Interviewer: The target is Group-specific protein from Paenibacillus: MFHPTIFDNLKVALENIIYDLDNLDSQVLVTGREDILNMADMSRSISIMFEPVPAEGISAEVCLQASLKDLAAELLETPGEEPGCHLTLRFYIQICEEKQTCSAIEKLLYDIWNLHLPPVQILSHHFGDAPGIVNNKIEIAFPQQINENNMSDLPDMVEHMLITIKKLAPFSKA

The starting nanobody is: DVQLQESGGGLVQAGGSLRLSCAASGSKSSILIMGWWRQAPGKEREFVARIVKLIDTELADSVKGRFTISIDSAENTLALQMNRLKPEDTAVYYCFAQGDGDYWGQGTQVTVSS

Folding the sequences together gives this model.
């Protein structure tokens, strides 16, 4: 592409915010990064995974995704279309496998983020894991697409993720 | 510590408009959520409008279509545009912010005369 897309500009903004928290402030440790073109649907995504410093037994992920439709609408400058990116936040925590634990997490996250829909919680374990402990992959999908007009909000979002990690920490069995 | 300063309240005739502003200042803290609540004399404080940066806005049913909420994220300045005001909108309007804790402004009086 000759010009940066909305995706490229938002990706660089997220990278700068999160890596600065690692490199300059030592508040987080970046633990992973994926920059993917999905050939099945021609979507593009960037994921940045990080942990707080000091560790809380919880890791977090910011995932930004652009669909083929959004990328095409931007490049073609299609009238009436407002291209953007989908933003998903994830938190990874080990918890007690109890119904009340997931319900308490749901209420906490709803209150922290003022969500209309409850966060998705995906519970899993590996063969040989300690009984009664499960991995919880918590997903918060933002209902609206974002664009470059929202770029100044991204630092506050990442700081709110750090607050979320601190409030989730009491549930952690790691 | 976050401090919230409201402005823009006053007296207006029914059908008129007012614009409330709320500026956030003080110690640096993440402020993703800002909004407005109001309290009429003899009533409990009630929700008016909320903005969650990057996620959505929400307005109380009683003000939908008449009020609009917006934020200048760079300055953490919240605005409430109130159109087609009714006498029942008369209240003290409080700015609210949620970050590492809950923060409230001192309130600004809005009076809508018949």
């Amino acid at each position: 592409m000759f010009h940066p897309t909305i995706f490229d500009n938002l990706k660089v903004a997220l990278e700068n915010i999160i890596y600065d928290l690692d490199n300059l402030d030592s508040q987080v440790l970046v633990t992973g990064r994926e920059d993917i073109l999905n050939m099945a649907d021609m979507s593009r995504s960037i994921s940045i995974m990080f942990e707080p410093v000091p560790a809380e037994g919880i890791s977090a992920e910011v995932c930004l995704q652009a669909s083929l439709k959004d990328l095409a609408a931007e490049l073609l400058e299609t009238p009436g279309e407002e291209p953007g990116c989908h933003l998903t936040l994830r938190f990874y925590i080990q918890i007690c496998e109890e119904k009340q634990t997931c319900s308490a997490i749901e209420k906490l996250l709803y209150d922290i983020w003022n969500l209309h829909l409850p966060p998705v919680q995906i519970l899993s374990h590996h063969f040989g894991d300690a009984p009664g402990i499960v991995n919880n992959k918590i997903e918060i999908a933002f209902p609206q697409q974002i664009n470059e007009n929202n770029m100044s909000d991204l630092p506050d979002m990442v700081e709110h993720m750090l607050i979320t990690i601190k409030k989730l920490a009491p549930f952690s069995k790691a | 510590d976050v401090q919230l300063q409201e402005s823009g309240g006053g007296l207006v005739q029914a059908g008129g408009s007012l614009r409330l502003s709320c500026a956030a200042s003080g110690s640096k803290s993440s402020i993703l959520i800002m909004g407005w609540w109001r309290q009429a004399p003899g009533k409990e404080r009630e929700f008016v409008a909320r903005i969650v940066k990057l996620i959505d806005t929400e307005l109380a049913d009683s003000v939908k279509g008449r009020f609009t909420i917006s934020i200048d994220s760079a300055e953490n300045t919240l605005a409430l545009q109130m159109n087609r005001l009714k006498p029942e909108d008369t209240a003290v309007y409080y700015c609210f912010a949620q970050g590492d804790g809950d923060y409230w402004g001192q309130g600004t009086q809005v009076t809508v005369s018949s």

Designer: All the structures and binding effects here are computed, and none is measured.

Interviewer: Numbering sequentially along each chain, would the nanobody mutation L32I leave binding unaffected?

Designer: Yes, predicted binding is essentially unchanged. In CDR1, L32 rests against the target's W113, D156, M157 and H160. Isoleucine, which branches nearer the backbone, keeps only M157 and H160, while framework S73 picks up the target's S152. The starting design remains the template on which mutations are made.

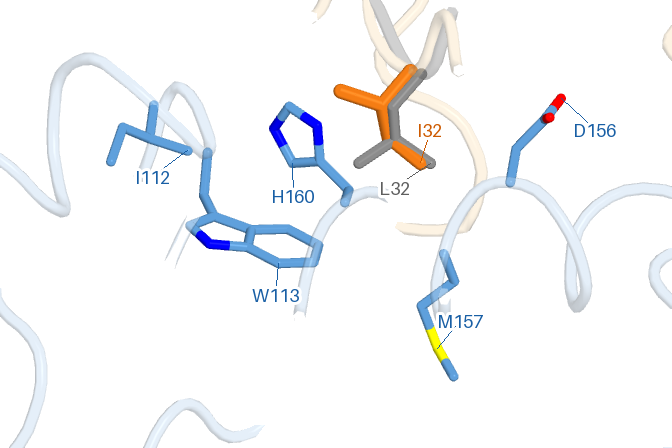
L32I is shown with target residues I112, W113, D156, M157 and H160, with the old side chain gray, the new one orange and the target blue. In every panel, a dashed line is a polar contact in that particular model; some don't hold up in repeat predictions, and the text doesn't count them.

Interviewer: Compared with the template, does D56Q+Q98K improve binding?

Designer: Yes, predicted binding improves, and this becomes the template. In CDR2, Q56 keeps the aspartate's hydrogen bond to the target's H116 and also lies against that residue. In CDR3, position 98 trades a hydrogen bond with the backbone of target D111 for a salt bridge with its acidic side chain. Either mutation could account for the gain.

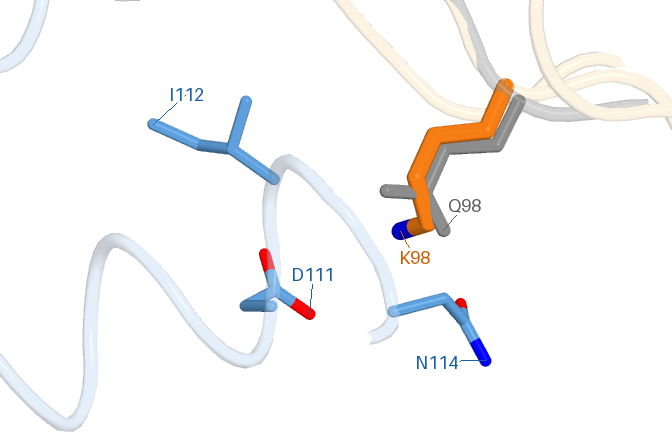
Q98K is shown with target residues D111, I112 and N114.

Interviewer: What affinity change is expected for L54V?

Designer: A predicted decrease. L54, in CDR2, sits among the target's F142, N150, D153, L154 and M157. Valine gains I146 but loses F142 and N150, and the neighboring binder residue I55 loses target P143. The shorter side chain probably fills this partly hydrophobic site less well, so leucine stays.

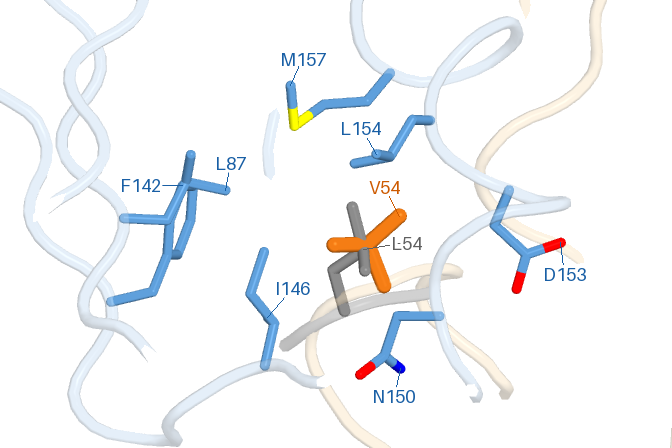
L54V is shown with target residues including F142, I146, N150 and M157.

Interviewer: Is I31V+K98F worth pursuing for binding?

Designer: No, predicted binding is about the same, and the template stands. Either residue at CDR1 position 31 only grazes the target's D156. F98 gives up the salt bridge to target D111 but settles against I112 and H160, so the ring's packing may compensate for the lost charge pair.

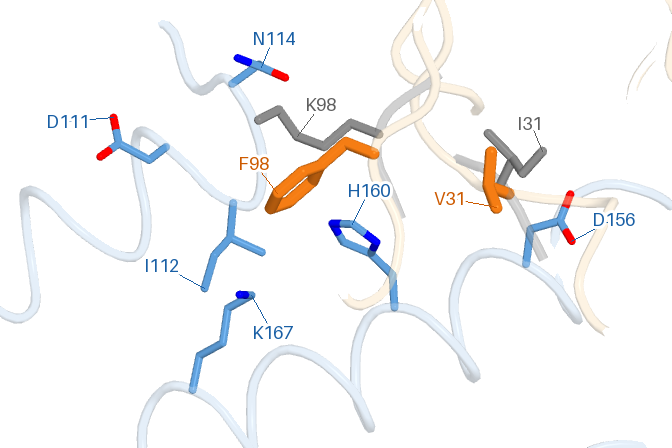
I31V+K98F is shown with target residues including D111, I112, D156 and H160.

Interviewer: Is I31L+E58L a weaker or stronger partner for the target?

Designer: Neither, by prediction, so it is set aside. In CDR2, replacing E58 removes a hydrogen bond to the target's H116, and leucine finds no lasting partner. Meanwhile, the backbone of L31 hydrogen-bonds to target D156, and binder S30 bonds to target H160. These changes may offset each other.

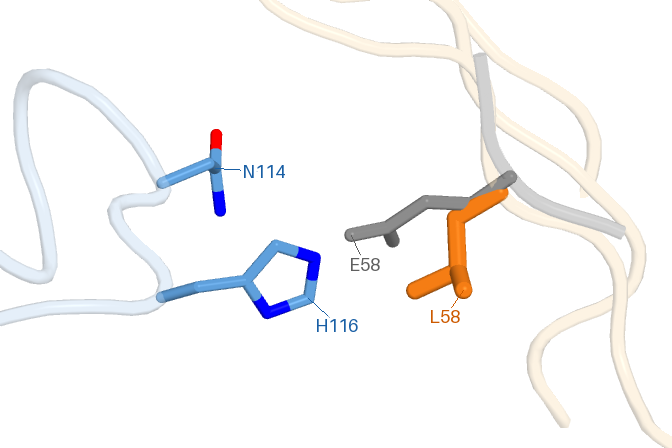
E58L is shown with target residues N114 and H116.

Interviewer: Is I33F+L54F harmful or helpful to the complex?

Designer: Very harmful in the prediction, and it is dropped. In the template, CDR1's I33 leans on the target's W113, and L54 occupies the site between target F142 and M157. With both phenylalanines, the binder has no reliable modelled placement. Crowding is plausible, but I cannot say which ring would cause it.

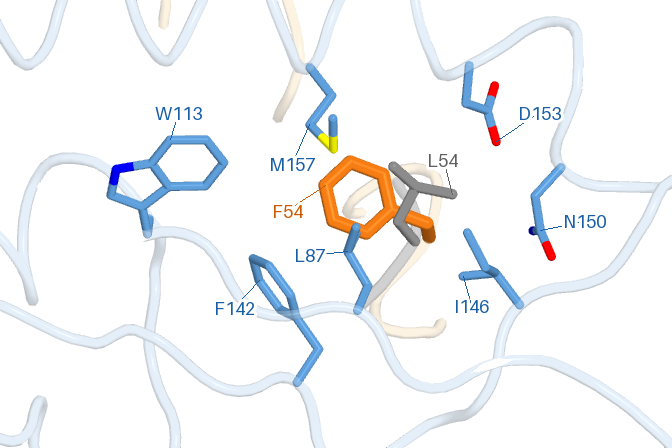
L54F is shown with target residues including W113, F142, I146 and M157.

Interviewer: Would I55E leave binding unaffected?

Designer: No, predicted binding drops sharply. I55, in CDR2, covers F142 and P143 on a target loop. Glutamate keeps only F142, and the binder's L32, I33 and L54 also lose contact with the target's M157, W113 and N150, respectively. A charge that favors water probably suits this nonpolar surface poorly. Isoleucine stays.

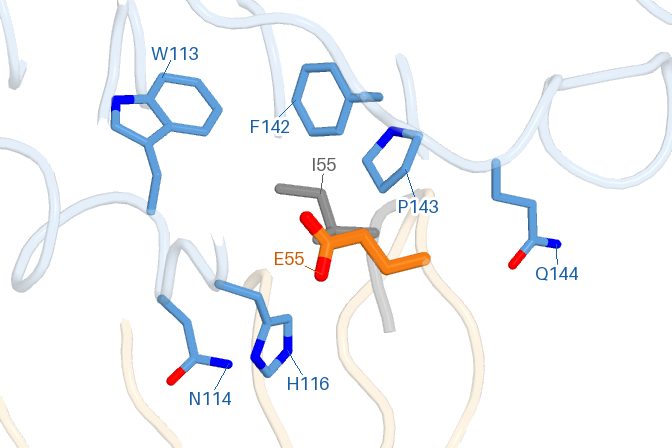
I55E is shown with target residues including F142, P143 and Q144.

Interviewer: Does L32F bind better than the template?

Designer: Yes, predicted binding improves, making this the new template. Phenylalanine meets the same target residues as leucine: W113, D156, M157 and H160. The partners alone therefore don't explain the gain, but a broad, flat ring may fit more snugly among the tryptophan, methionine and histidine.

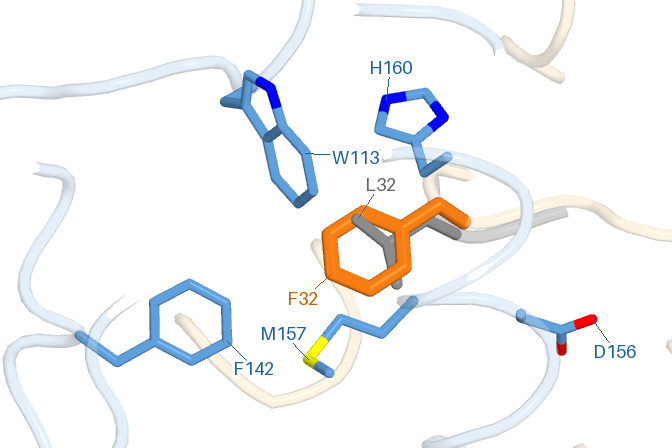
L32F is shown with target residues W113, F142, D156, M157 and H160.

Interviewer: How is affinity expected to change with I31F+T57D?

Designer: It is predicted to rise, and both mutations join the template. Position 31 still just brushes the target's D156, and CDR2 position 57 has no consistent contact before or after. Elsewhere, binder F32 now reaches target F142, while S30, S73 and D100 lose contacts with the target's E159, D153 and I163, respectively. The effect may be indirect, as the contacts offer no clear explanation.

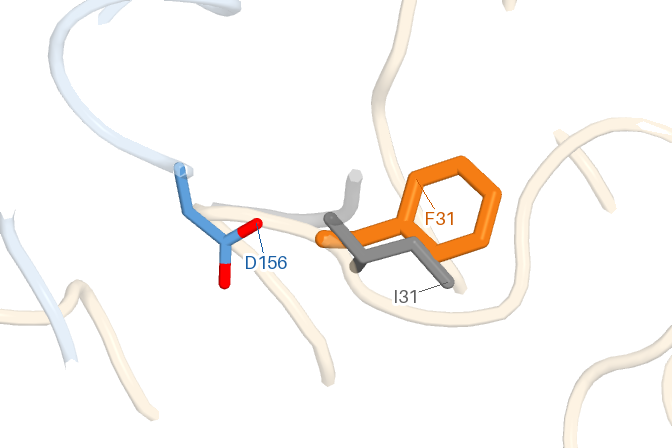
I31F is shown with target residue D156.

Interviewer: Is L54G+Q56D worth pursuing?

Designer: No, it is predicted to bind far worse, so the template stands. Glycine removes the side chain that touches the target's F142, I146, N150, D153 and M157, leaving a backbone hydrogen bond to N150. D56 loses glutamine's hydrogen bonds to target H116 and the N114 backbone, lying against P143 instead. Both the emptied site and the lost bonds could contribute.

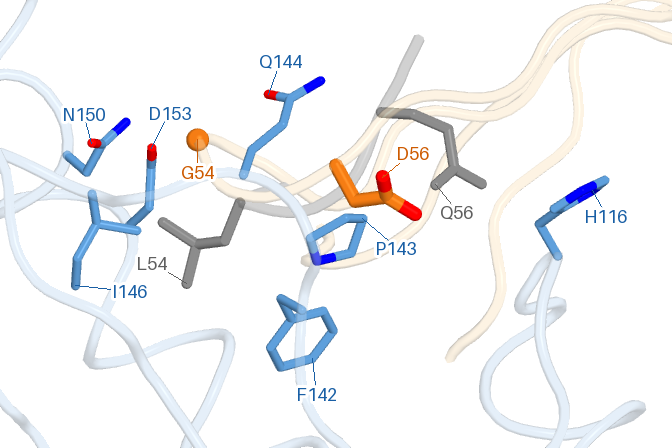
L54G+Q56D is shown with target residues including H116, F142, P143 and N150.

Interviewer: Does S30N+F32L make a weaker or stronger partner?

Designer: A much weaker one, the prediction suggests, and it is discarded. In CDR1, S30 hydrogen-bonds to the target's D156, which asparagine only skims. Leucine at 32 keeps the ring's other partners but loses target F142. That fits the earlier advantage of phenylalanine, though the lost hydrogen bond may matter too.

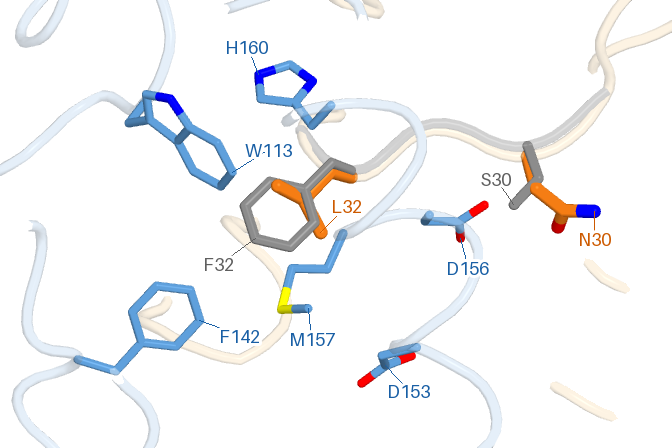
S30N+F32L is shown with target residues including W113, F142, D156 and M157.

Interviewer: Does F31V+G99R harm or help the complex?

Designer: Neither; the predicted effect is roughly neutral, and the template is unchanged. In CDR3, G99 hardly meets the target's I163 and K167, whereas arginine lies along I163 and forms a salt bridge with E159. Position 31 stays peripheral, but binder F32 loses target F142 and binder I33 loses target N114. Those losses may cancel the new bridge.

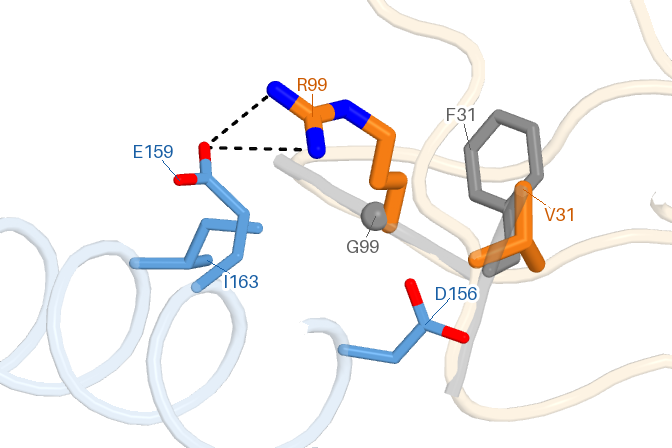
F31V+G99R is shown with target residues D156, E159 and I163.

Interviewer: Is it true that L54M+K98T would leave binding unaffected?

Designer: No, predicted binding falls, and neither mutation is kept. Methionine retains all of leucine's partners and adds the target's L154. Threonine has no lasting contact, whereas K98 provides a salt bridge and backbone hydrogen bond to target D111 and lies against D111 and I112. That makes position 98 the likelier cause, although methionine's effect is not isolated.

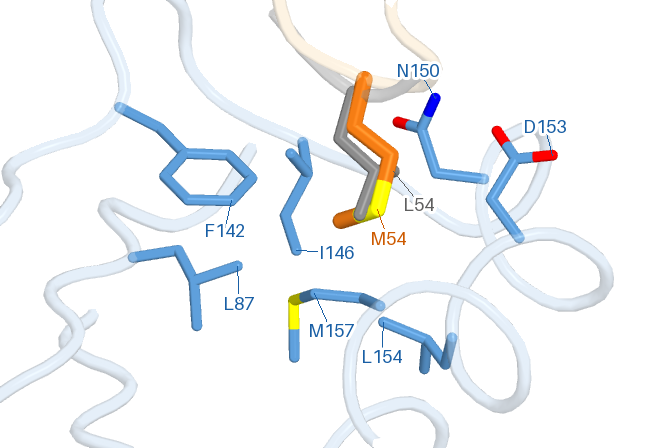
L54M is shown with target residues including F142, I146, L154 and M157.

Interviewer: Against the template, does F31R+K98Y improve binding?

Designer: No, predicted binding declines, so the template holds. Arginine at 31 remains at the fringe of the target's D156. Tyrosine at 98 abandons target D111, rests against I112 and H160, and hydrogen-bonds to K167. The binder's S30 and D100 also lose their hydrogen bonds to the target. Since the earlier design with F98 holds level, losing the salt bridge may not be the whole explanation.

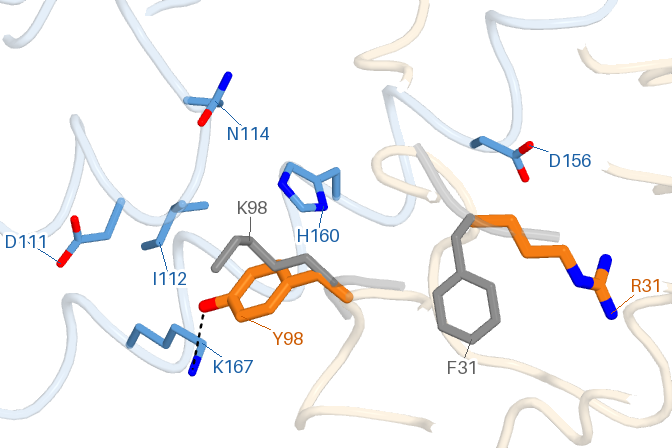
F31R+K98Y is shown with target residues including D111, I112, H160 and K167.

Interviewer: What is the expected affinity change for F31I+F32L?

Designer: A large predicted decrease, and both phenylalanines stay. Position 31 keeps its marginal contact with the target's D156, L32 loses target F142, and binder D100 loses its backbone hydrogen bond to target K167. These contact changes are modest for such a fall, but every comparison of leucine with phenylalanine at 32 favors the ring.

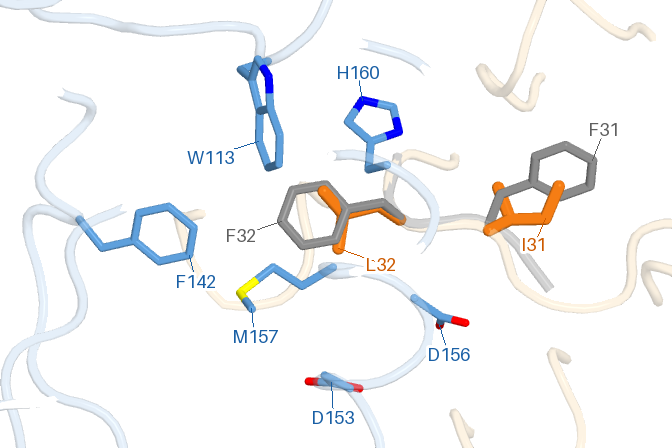
F31I+F32L is shown with target residues including W113, F142, D156 and H160.

Interviewer: Is E58K+K98Q worth pursuing for binding?

Designer: No, it is predicted to bind much worse, and it is dropped. Position 58 moves from grazing the target's H116 to lying against N114. Q98 loses target D111 and I112 and only brushes H160. The binder's F32 and I33 also lose target contacts. The losses at 98 probably contribute, but K58 may share responsibility.

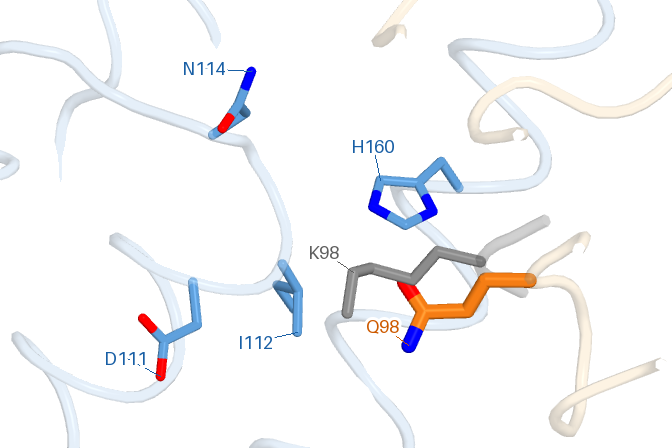
K98Q is shown with target residues D111, I112, N114 and H160.

Interviewer: Which design comes out best overall?

Designer: The one carrying I31F+L32F+D56Q+T57D+Q98K, which has a confidently modelled interface and is predicted to bind far better than the start. Its sequence is: DVQLQESGGGLVQAGGSLRLSCAASGSKSSFFIMGWWRQAPGKEREFVARIVKLIQDELADSVKGRFTISIDSAENTLALQMNRLKPEDTAVYYCFAKGDGDYWGQGTQVTVSS

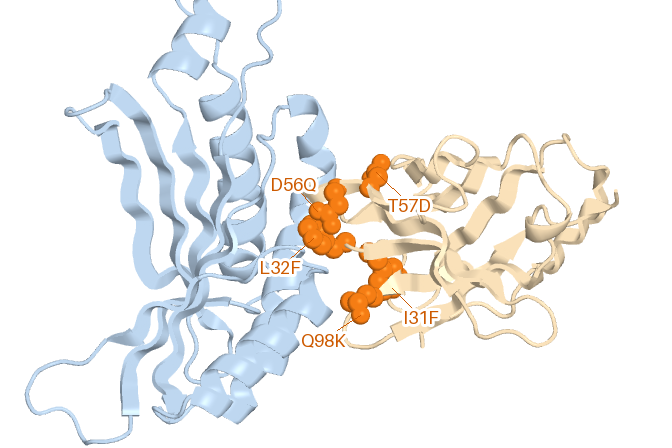
The whole final complex is shown with the target pale blue, the binder pale orange and the side chains that differ from the start as orange spheres.

Interviewer: What does this target want from a binder?

Designer: The predictions favor a hydrophobic center: phenylalanine at binder position 32 against the target's W113, F142, M157 and H160, leucine at 54 beside F142, I146 and M157, and isoleucine at 55 over F142 and P143. Single mutations support each choice. Binder I33 adds contact with target W113 and N114.

Around that center, the favored design uses polar partners. Its S30 hydrogen-bonds to the target's D156, K53 forms a salt bridge with the same aspartate, Q56 bonds to H116 and the N114 backbone, and K98 pairs with D111. The evidence here is less direct, since K53 is never varied, the others change only in pairs, and a design with F98 holds level. F31 and D57 improve the prediction together without a clear interface role.

The predictions argue against shortening 54, putting an acidic side chain at 55, returning 32 to leucine, placing rings at both 33 and 54, or giving up the contacts of K98 with nothing to replace them.